Interviewer: The surface this nanobody covers is a mostly helical, largely hydrophobic patch on an archaeal PadR family transcriptional regulator. Both chains are numbered sequentially, without antibody numbering.

The target is: MRGLLGFLILFLLSKKPMHGQEIADELAKRRGDKPSPGTIYPALKSLKYAGFLREEEKVGKTITYSLTPRGMKAFHIAKRRFTRTFLGVLS

The starting binder is: QVQLQESGGGLVQPGGSLRLSCAASGSIAGYDIVGWYRQAPGKQREPVAISLSGLVQLYAEPVKGRFTISRDNAQNKVYLQMNSLKPEDTAVYYCWLKRDDGTPGSWGQGTQVTVSS

Predicted starting complex, target first:
């Protein structure tokens, strides 16, 4: 499991396709600190190599990411694991 | 390690509401995982609500739809809004903050919530 950052990226992309800057901005808005490019882009690369997200072409220099079907499944599995980790057997 | 103190507990009738606050002695920025646990007499401490980086909230089944966890980084506080309280919610409530690393989480001192007519 990629840890918390990977899970949060999957969560954000489960809502809509996003580019890396949008993901970083959304994390900063909720956490109070923004992950650096040296943190966010290796995480995106790792998730892409695992087959959980893909790059979609976009006009200009911005690459938008989206979840693959495997990525959506991985998100639900990870959410269930976090629920068990922090809530025990309560579901 | 940050020091935590809960407040806002008390005696309330069934169906009532309480808002618990957890005040931190310093910045809570960097504590990606925040939660509320509770312990009823004679039972083990159990998780109630967990917030993952303010983006994903997880709730124990008995409190879903009734309790809401939130945080205020500017005031270094975490909250638990408890609505539609039931006698089964009677417990000491503890806040818990953890960084996303190997360090142990920090526990609060606890605040008593008693739901009784």
């Amino acid at each position: 499991m990629r840890g918390l950052l990977g899970f949060l990226i999957l969560f954000l992309l489960s809502k809509k396709p996003m580019h890396g800057q949008e993901i970083a901005d959304e994390l900063a808005k909720r956490r109070g600190d923004k992950p650096s490019p040296g943190t966010i882009y290796p995480a995106l690369k790792s998730l892409k190599y695992a087959g959980f997200l893909r790059e979609e072409e976009k006009v200009g220099k911005t690459i938008t990411y989206s979840l693959t079907p495997r990525g959506m499944k991985a998100f639900h599995i990870a959410k269930r694991r976090f629920t068990r980790t922090f809530l025990g057997v309560l579901s | 390690q940050v020091q935590l103190q809960e407040s806002g507990g008390g005696l309330v009738q069934p169906g009532g509401s309480l808002r618990l606050s957890c005040a931190a002695s310093g910045s809570i920025a960097g504590y990606d995982i925040v939660g509320w646990y509770r312990q009823a007499p004679g039972k083990q401490r159990e998780p109630v609500a967990i917030s993952l980086s303010g983006l994903v909230q997880l709730y124990a089944e008995p409190v879903k739809g009734r309790f809401t966890i939130s945080r205020d980084n500017a005031q270094n506080k975490v909250y638990l809004q408890m609505n539609s309280l039931k006698p089964e919610d009677t417990a000491v409530y503890y806040c818990w903050l953890k960084r996303d690393d190997g360090t142990p989480g920090s526990w609060g001192q606890g605040t008593q919530v008693t739901v009784s007519s």

How do they meet?

Designer: Every structure and binding effect here is computed, not measured. The binder's CDR2 lies across target Leu4, Phe7, Leu8, Phe11, Phe82, Phe86 and Leu87. CDR1, CDR3 and the framework also touch Phe86, and binder Asp32 forms a salt bridge with target Arg31. This design is our initial reference.

Interviewer: In the binder's CDR2, do Leu52 to Asn and Leu58 to Ser favour binding?

Designer: They strongly disfavour predicted binding. In the reference, Leu52 nestles against target Leu4, Phe7, Phe82 and Phe86, and Leu58 against Phe82 and Leu87. The mutant has no reliable placement, plausibly because polar groups suit this greasy surface poorly.

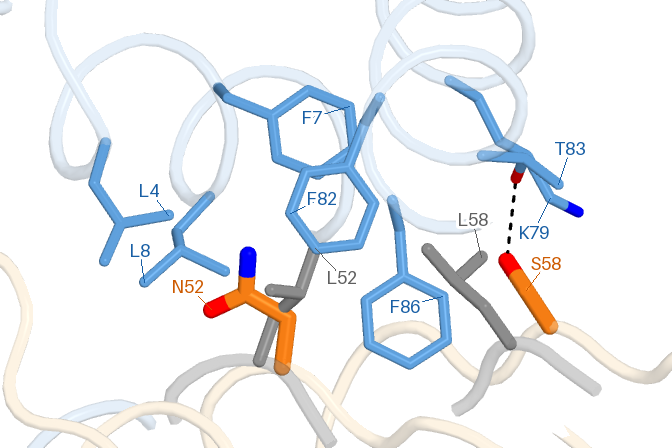
Leu52 to Asn and Leu58 to Ser near target Phe7, Phe82 and Phe86, with old side chains gray, new ones orange and target residues blue. The close-ups each come from a single predicted structure, whose polar contacts are dashed; some don't hold up in repeat predictions, and the text doesn't count them.

Interviewer: How would binding shift with Asp32 to Tyr in CDR1 and Leu55 to Phe in CDR2?

Designer: It is predicted to weaken greatly, and the pose becomes uncertain. Tyrosine cannot keep the salt bridge to target Arg31, and phenylalanine may fit poorly where leucine meets target Leu8, Phe11 and Arg30. Either could be responsible.

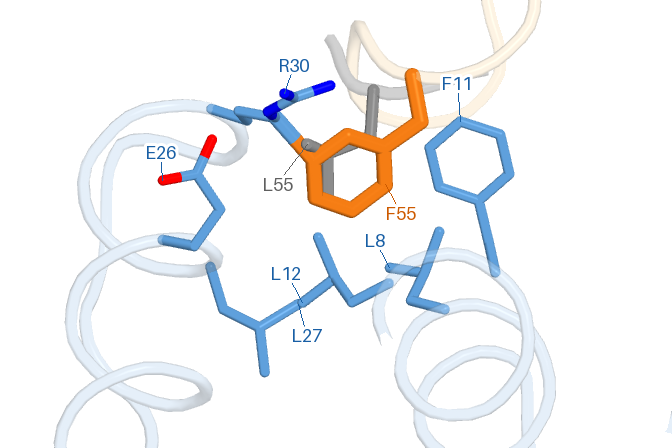
Leu55 to Phe beside target Leu8, Phe11 and Arg30.

Interviewer: What do Ile50 to Phe in CDR2 and Asp100 to Asn in CDR3 do for recognition?

Designer: Predicted recognition improves, making this the reference. The ring extends position 50's reach from target Phe86 to Leu87. Asn100 keeps its contact with target Leu4, touches Met1 and hydrogen-bonds to that residue's backbone. Either mutation, or both, may help.

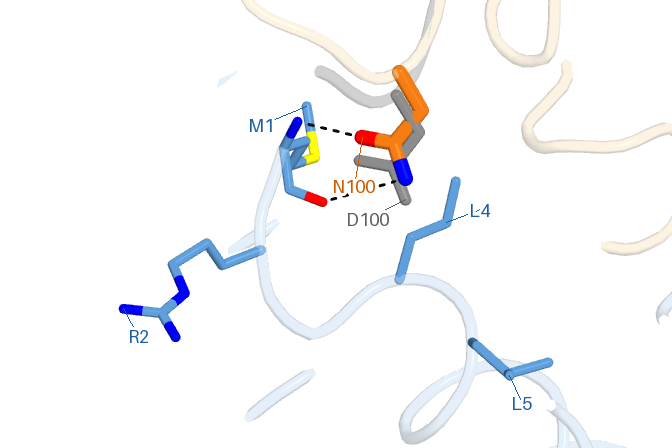
Asp100 to Asn beside target Met1 and Leu4.

Interviewer: Is Ala29 to Gln, in CDR1, favourable?

Designer: It is predicted to be neutral, so the reference stands. Alanine only grazes the target. Glutamine hydrogen-bonds to the backbone of target Gly32, but binder Asn73 loses its bond to the backbone of Arg31, perhaps an even trade.

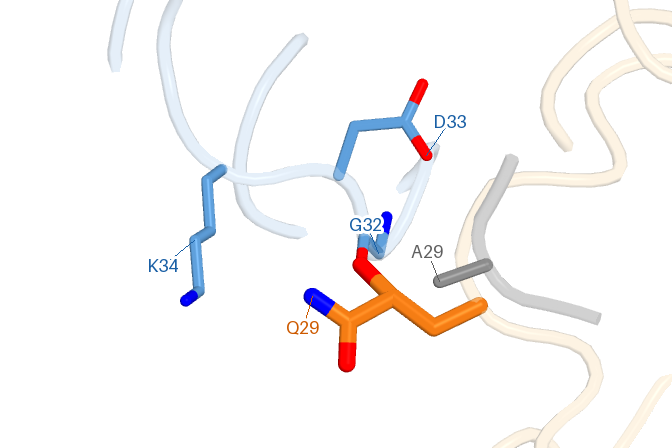
Ala29 to Gln beside target Gly32 and Asp33.

Interviewer: Do Leu55 to Val and Asn100 to Leu hurt binding?

Designer: Yes, predicted binding suffers. Valine keeps leucine's partners, adding target Leu12 and a backbone hydrogen bond to Arg30. Leu100 still touches target Met1 and Leu4, but loses the hydrogen bond. That may matter, though binder residues 32, 53 and 58 also shed contacts.

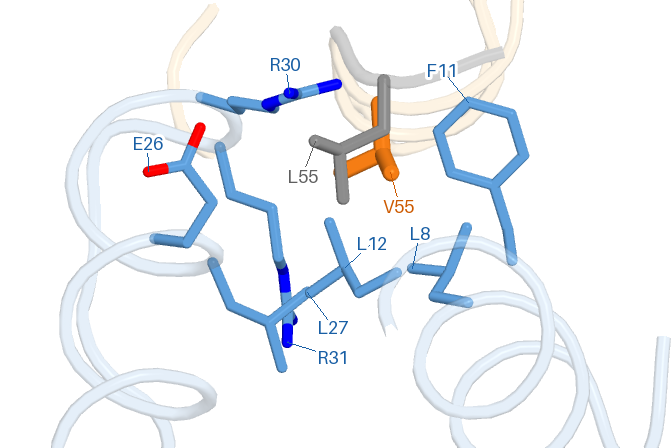
Leu55 to Val among target Leu8, Phe11, Leu12 and Arg30.

Interviewer: Choose a label for Lys98 to Met in CDR3: beneficial, detrimental or neutral.

Designer: Severely detrimental, by prediction. Lysine has no lasting target contact, methionine merely brushes target Met1, and binder Asn100 leaves Leu4. These contacts don't explain so large a drop.

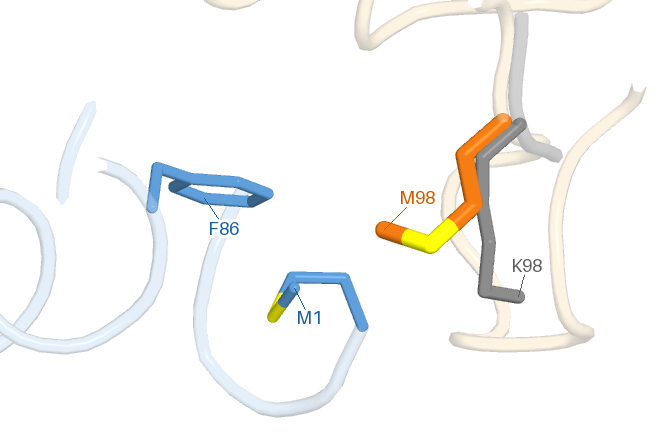
Lys98 to Met near target Met1 and Phe86.

Interviewer: Does Val56 to Phe, in CDR2, favour or disfavour binding?

Designer: It favours predicted binding and joins the reference. The ring keeps valine's partners, target Phe7 and Phe11, and reaches Lys79, while binder Leu58 gains target Thr83. Fuller coverage of this aromatic patch probably outweighs binder Ser53 leaving target Leu8.

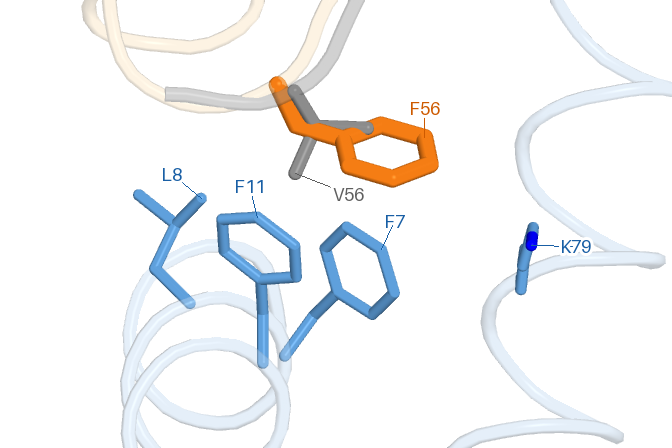
Val56 to Phe beside target Phe7, Phe11 and Lys79.

Interviewer: How would binding shift with Phe50 to Tyr and Asn100 back to Asp?

Designer: It is expected to weaken sharply. Both keep their contacts, and tyrosine adds a hydrogen bond to target Phe86's backbone, but binder Pro47 and Trp96 lose Phe86. The hydroxyl may disturb that packing, or the restored charge may be costly.

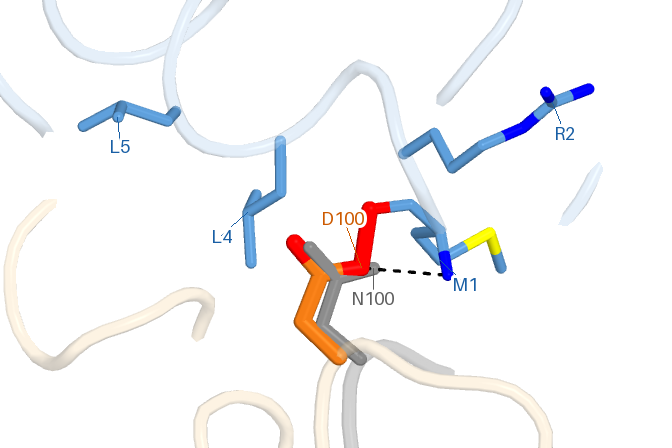
Asn100 to Asp beside target Met1 and Leu4.

Interviewer: How does recognition fare with Ser53 to Phe in CDR2 and Asp101 to Pro in CDR3?

Designer: Predicted recognition suffers badly, with no dependable pose. In the reference, serine rests against target Arg31 and aspartate skims Met1. A ring might crowd the former site, or proline might distort CDR3.

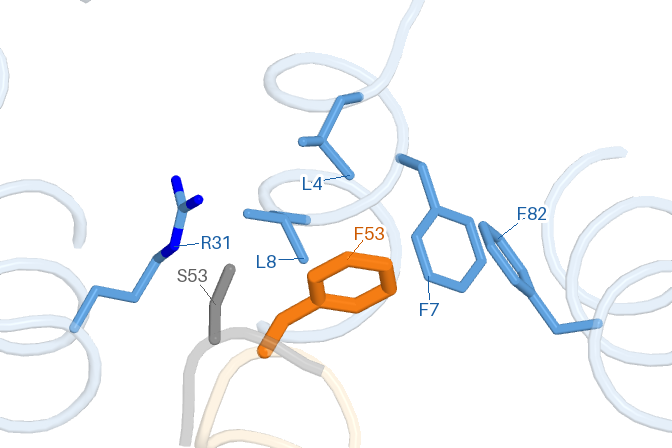
Ser53 to Phe near target Leu4, Leu8 and Arg31.

Interviewer: Are Ser53 to Met and Leu55 to Lys favourable?

Designer: No, the prediction is highly unfavourable. Methionine adds target Leu4 and Leu8 to serine's Arg31 contact. Lysine gains a salt bridge and hydrogen bond with target Glu26, but abandons Leu8 and Leu27 and sits near the positive Arg30. The bridge may not repay those costs.

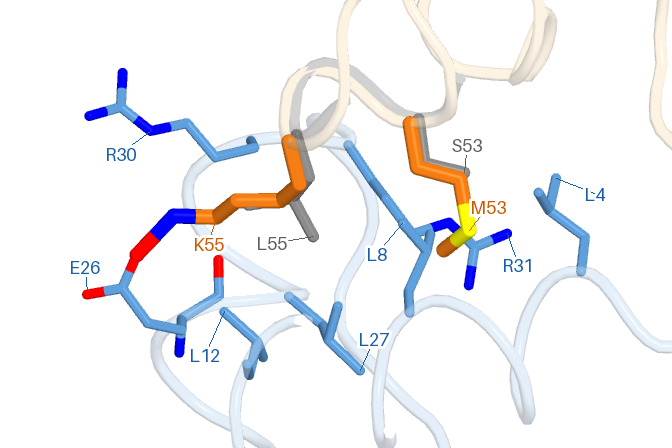
Ser53 to Met and Leu55 to Lys near target Leu8, Glu26, Arg30 and Arg31.

Interviewer: Does binding suffer with Ile33 to Phe in CDR1 and Leu55 to Ile?

Designer: No, the pair is predicted to help, and becomes the reference. Position 33 now touches target Met1 and Leu4 as well as Phe86. Position 55 adds target Phe11 and Leu12 to Leu8, Leu27 and Arg30. Both seem to fill hydrophobic space better, though their contributions can't be separated.

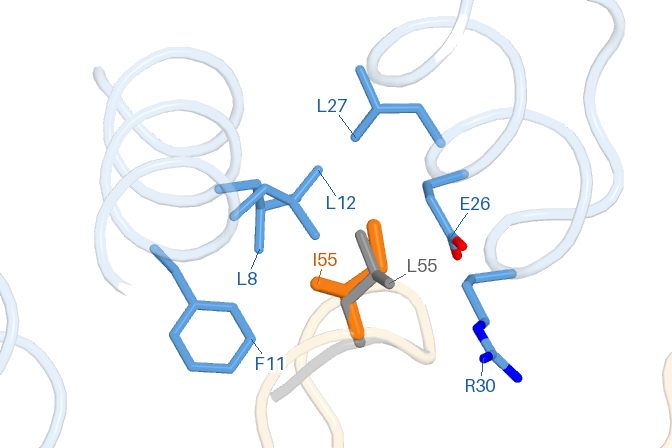
Leu55 to Ile among target Leu8, Phe11, Leu12, Leu27 and Arg30.

Interviewer: Which label fits Tyr59 to Phe, in CDR2?

Designer: Detrimental, in the prediction. Only a glancing contact with target Leu87 goes directly, but binder Phe33 slips from target Leu4 and Phe86 toward Phe82 and Thr85, and binder Phe50 loses Leu87. The hydroxyl may support the arrangement indirectly.

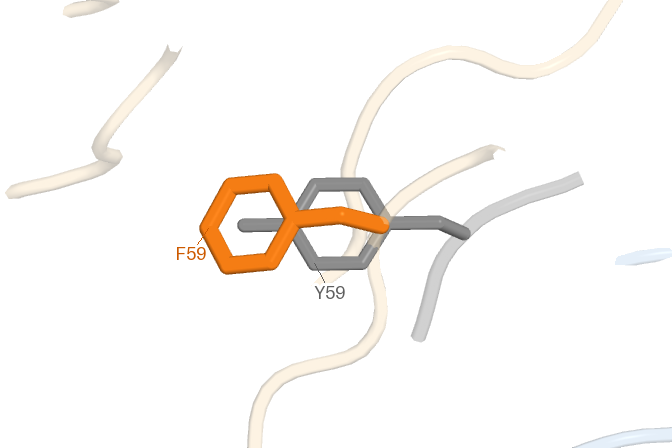
Tyr59 to Phe, with no target residue close enough to draw.

Interviewer: Do Phe56 to Leu and Tyr59 to Glu favour binding?

Designer: They heavily disfavour predicted binding. Both positions keep their partners, yet binder Ile55 loses target Leu12, and binder Leu58 loses Thr83 and Phe86. Removing two rings may loosen the packing of CDR2.

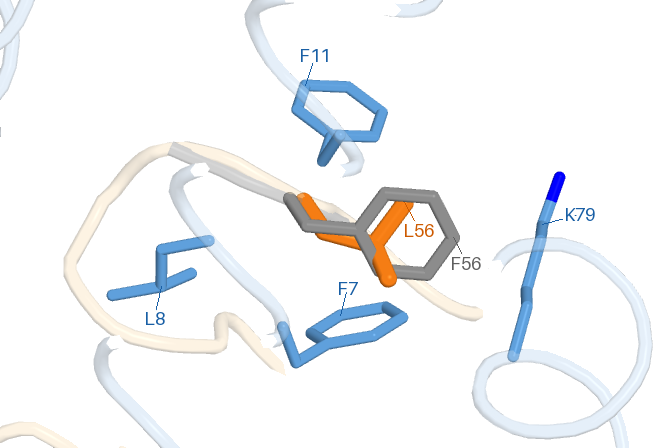
Phe56 to Leu beside target Phe7, Phe11 and Lys79.

Interviewer: Which way would Leu58 to Asn and Tyr59 to Val move binding?

Designer: Far weaker, the modelling suggests. Position 58 gives up target Thr83 and Phe86, position 59 no longer grazes Leu87, and binder Phe33 and Phe50 each lose a partner. New contacts from framework Tyr37 apparently cannot compensate.

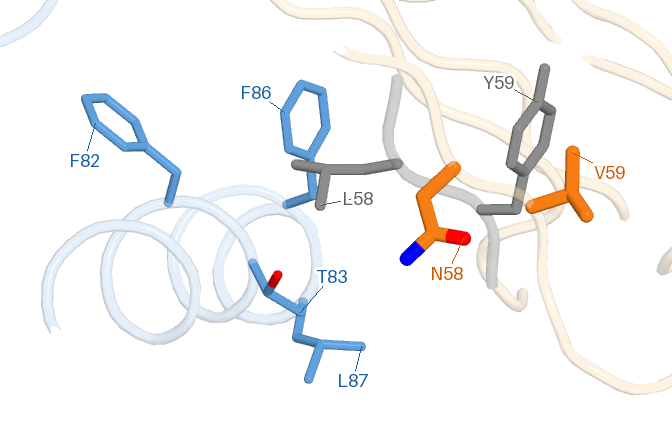
Leu58 to Asn and Tyr59 to Val near target Thr83, Phe86 and Leu87.

Interviewer: What does Ser53 to Asn do for recognition?

Designer: Predicted recognition suffers. The residue trades target Arg31 for Leu8, putting a polar amide against a hydrocarbon side chain. Compact serine probably fits this spot better.

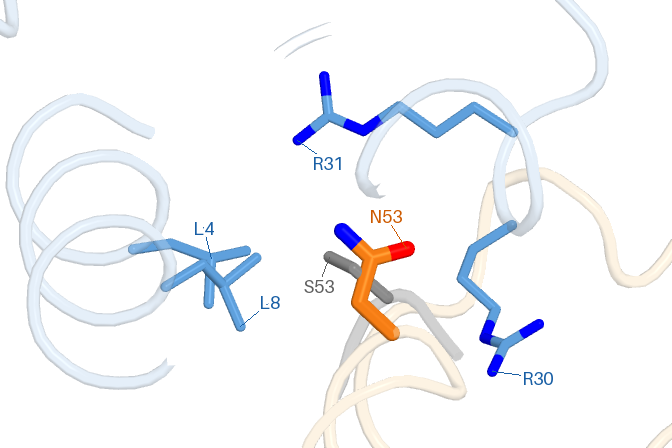
Ser53 to Asn near target Leu8 and Arg31.

Interviewer: Would you call Phe50 to Gly and Ile55 to Tyr favourable?

Designer: No, very unfavourable by prediction. Glycine loses target Leu87 and scarcely reaches Phe86. Tyrosine gains target Arg31 and a hydrogen bond to Leu27's backbone, but loses Leu12. The pose shifts, pulling binder Phe33 and Leu52 off Phe86, perhaps through a cavity at 50 or crowding at 55.

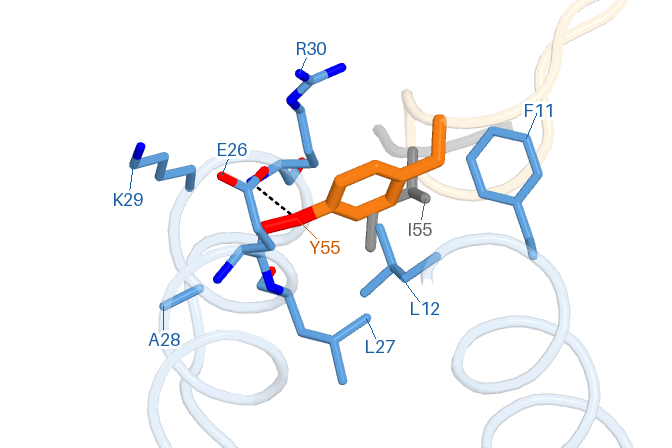
Ile55 to Tyr beside target Phe11, Leu12, Leu27 and Arg30.

Interviewer: Do Phe33 to Met and Ser53 to Pro hurt binding?

Designer: Yes, predicted binding falls steeply. Methionine exchanges target Met1, Leu4 and Phe86 for Phe82, while position 53 now meets Arg31 through a backbone hydrogen bond. The binder shifts, and residues 50, 52 and 55 each lose a hydrophobic partner. The missing ring or a stiffened loop could be responsible.

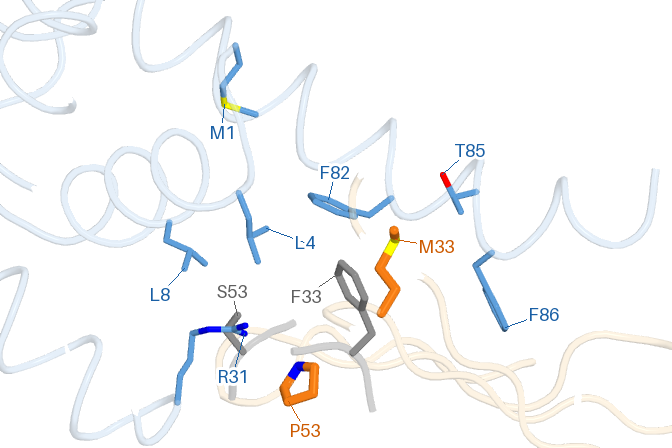
Phe33 to Met and Ser53 to Pro near target Leu4, Arg31, Phe82 and Phe86.

Interviewer: Which design comes out best overall?

Designer: The one carrying Ile33 to Phe, Ile50 to Phe, Leu55 to Ile, Val56 to Phe and Asp100 to Asn. Its predicted binding is far better than at the start, and its interface is modelled with confidence.

Its sequence is: QVQLQESGGGLVQPGGSLRLSCAASGSIAGYDFVGWYRQAPGKQREPVAFSLSGIFQLYAEPVKGRFTISRDNAQNKVYLQMNSLKPEDTAVYYCWLKRNDGTPGSWGQGTQVTVSS

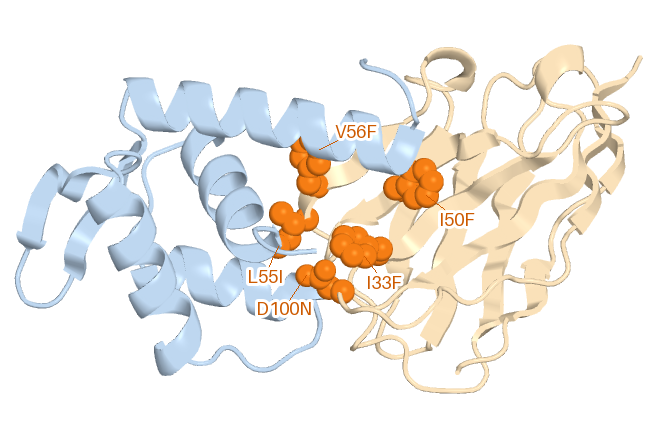
The final complex, target pale blue and binder pale orange, with side chains that differ from the start as orange spheres.

Interviewer: So what does this target want from a binder?

Designer: The predictions favour broad hydrophobic coverage. Binder Phe33, Phe50, Leu52, Leu58 and Trp96 gather around target Phe86. An aromatic ring at 56 covers target Phe7 and Phe11, and a branched aliphatic side chain at 55 fits among Leu8, Leu12 and Leu27. At the edges, they favour binder Asp32 and a small Ser53 against target Arg31, and Asn100 bonding to target Met1's backbone.

They argue for keeping binder Tyr59 and Lys98, although both make little contact. Avoid polar residues at 52 and 58, charge or rings at 55, and enlarging 53, remembering that most of that evidence comes from paired mutations. An extra hydrogen bond or salt bridge is not expected to help when it comes at the expense of hydrophobic packing.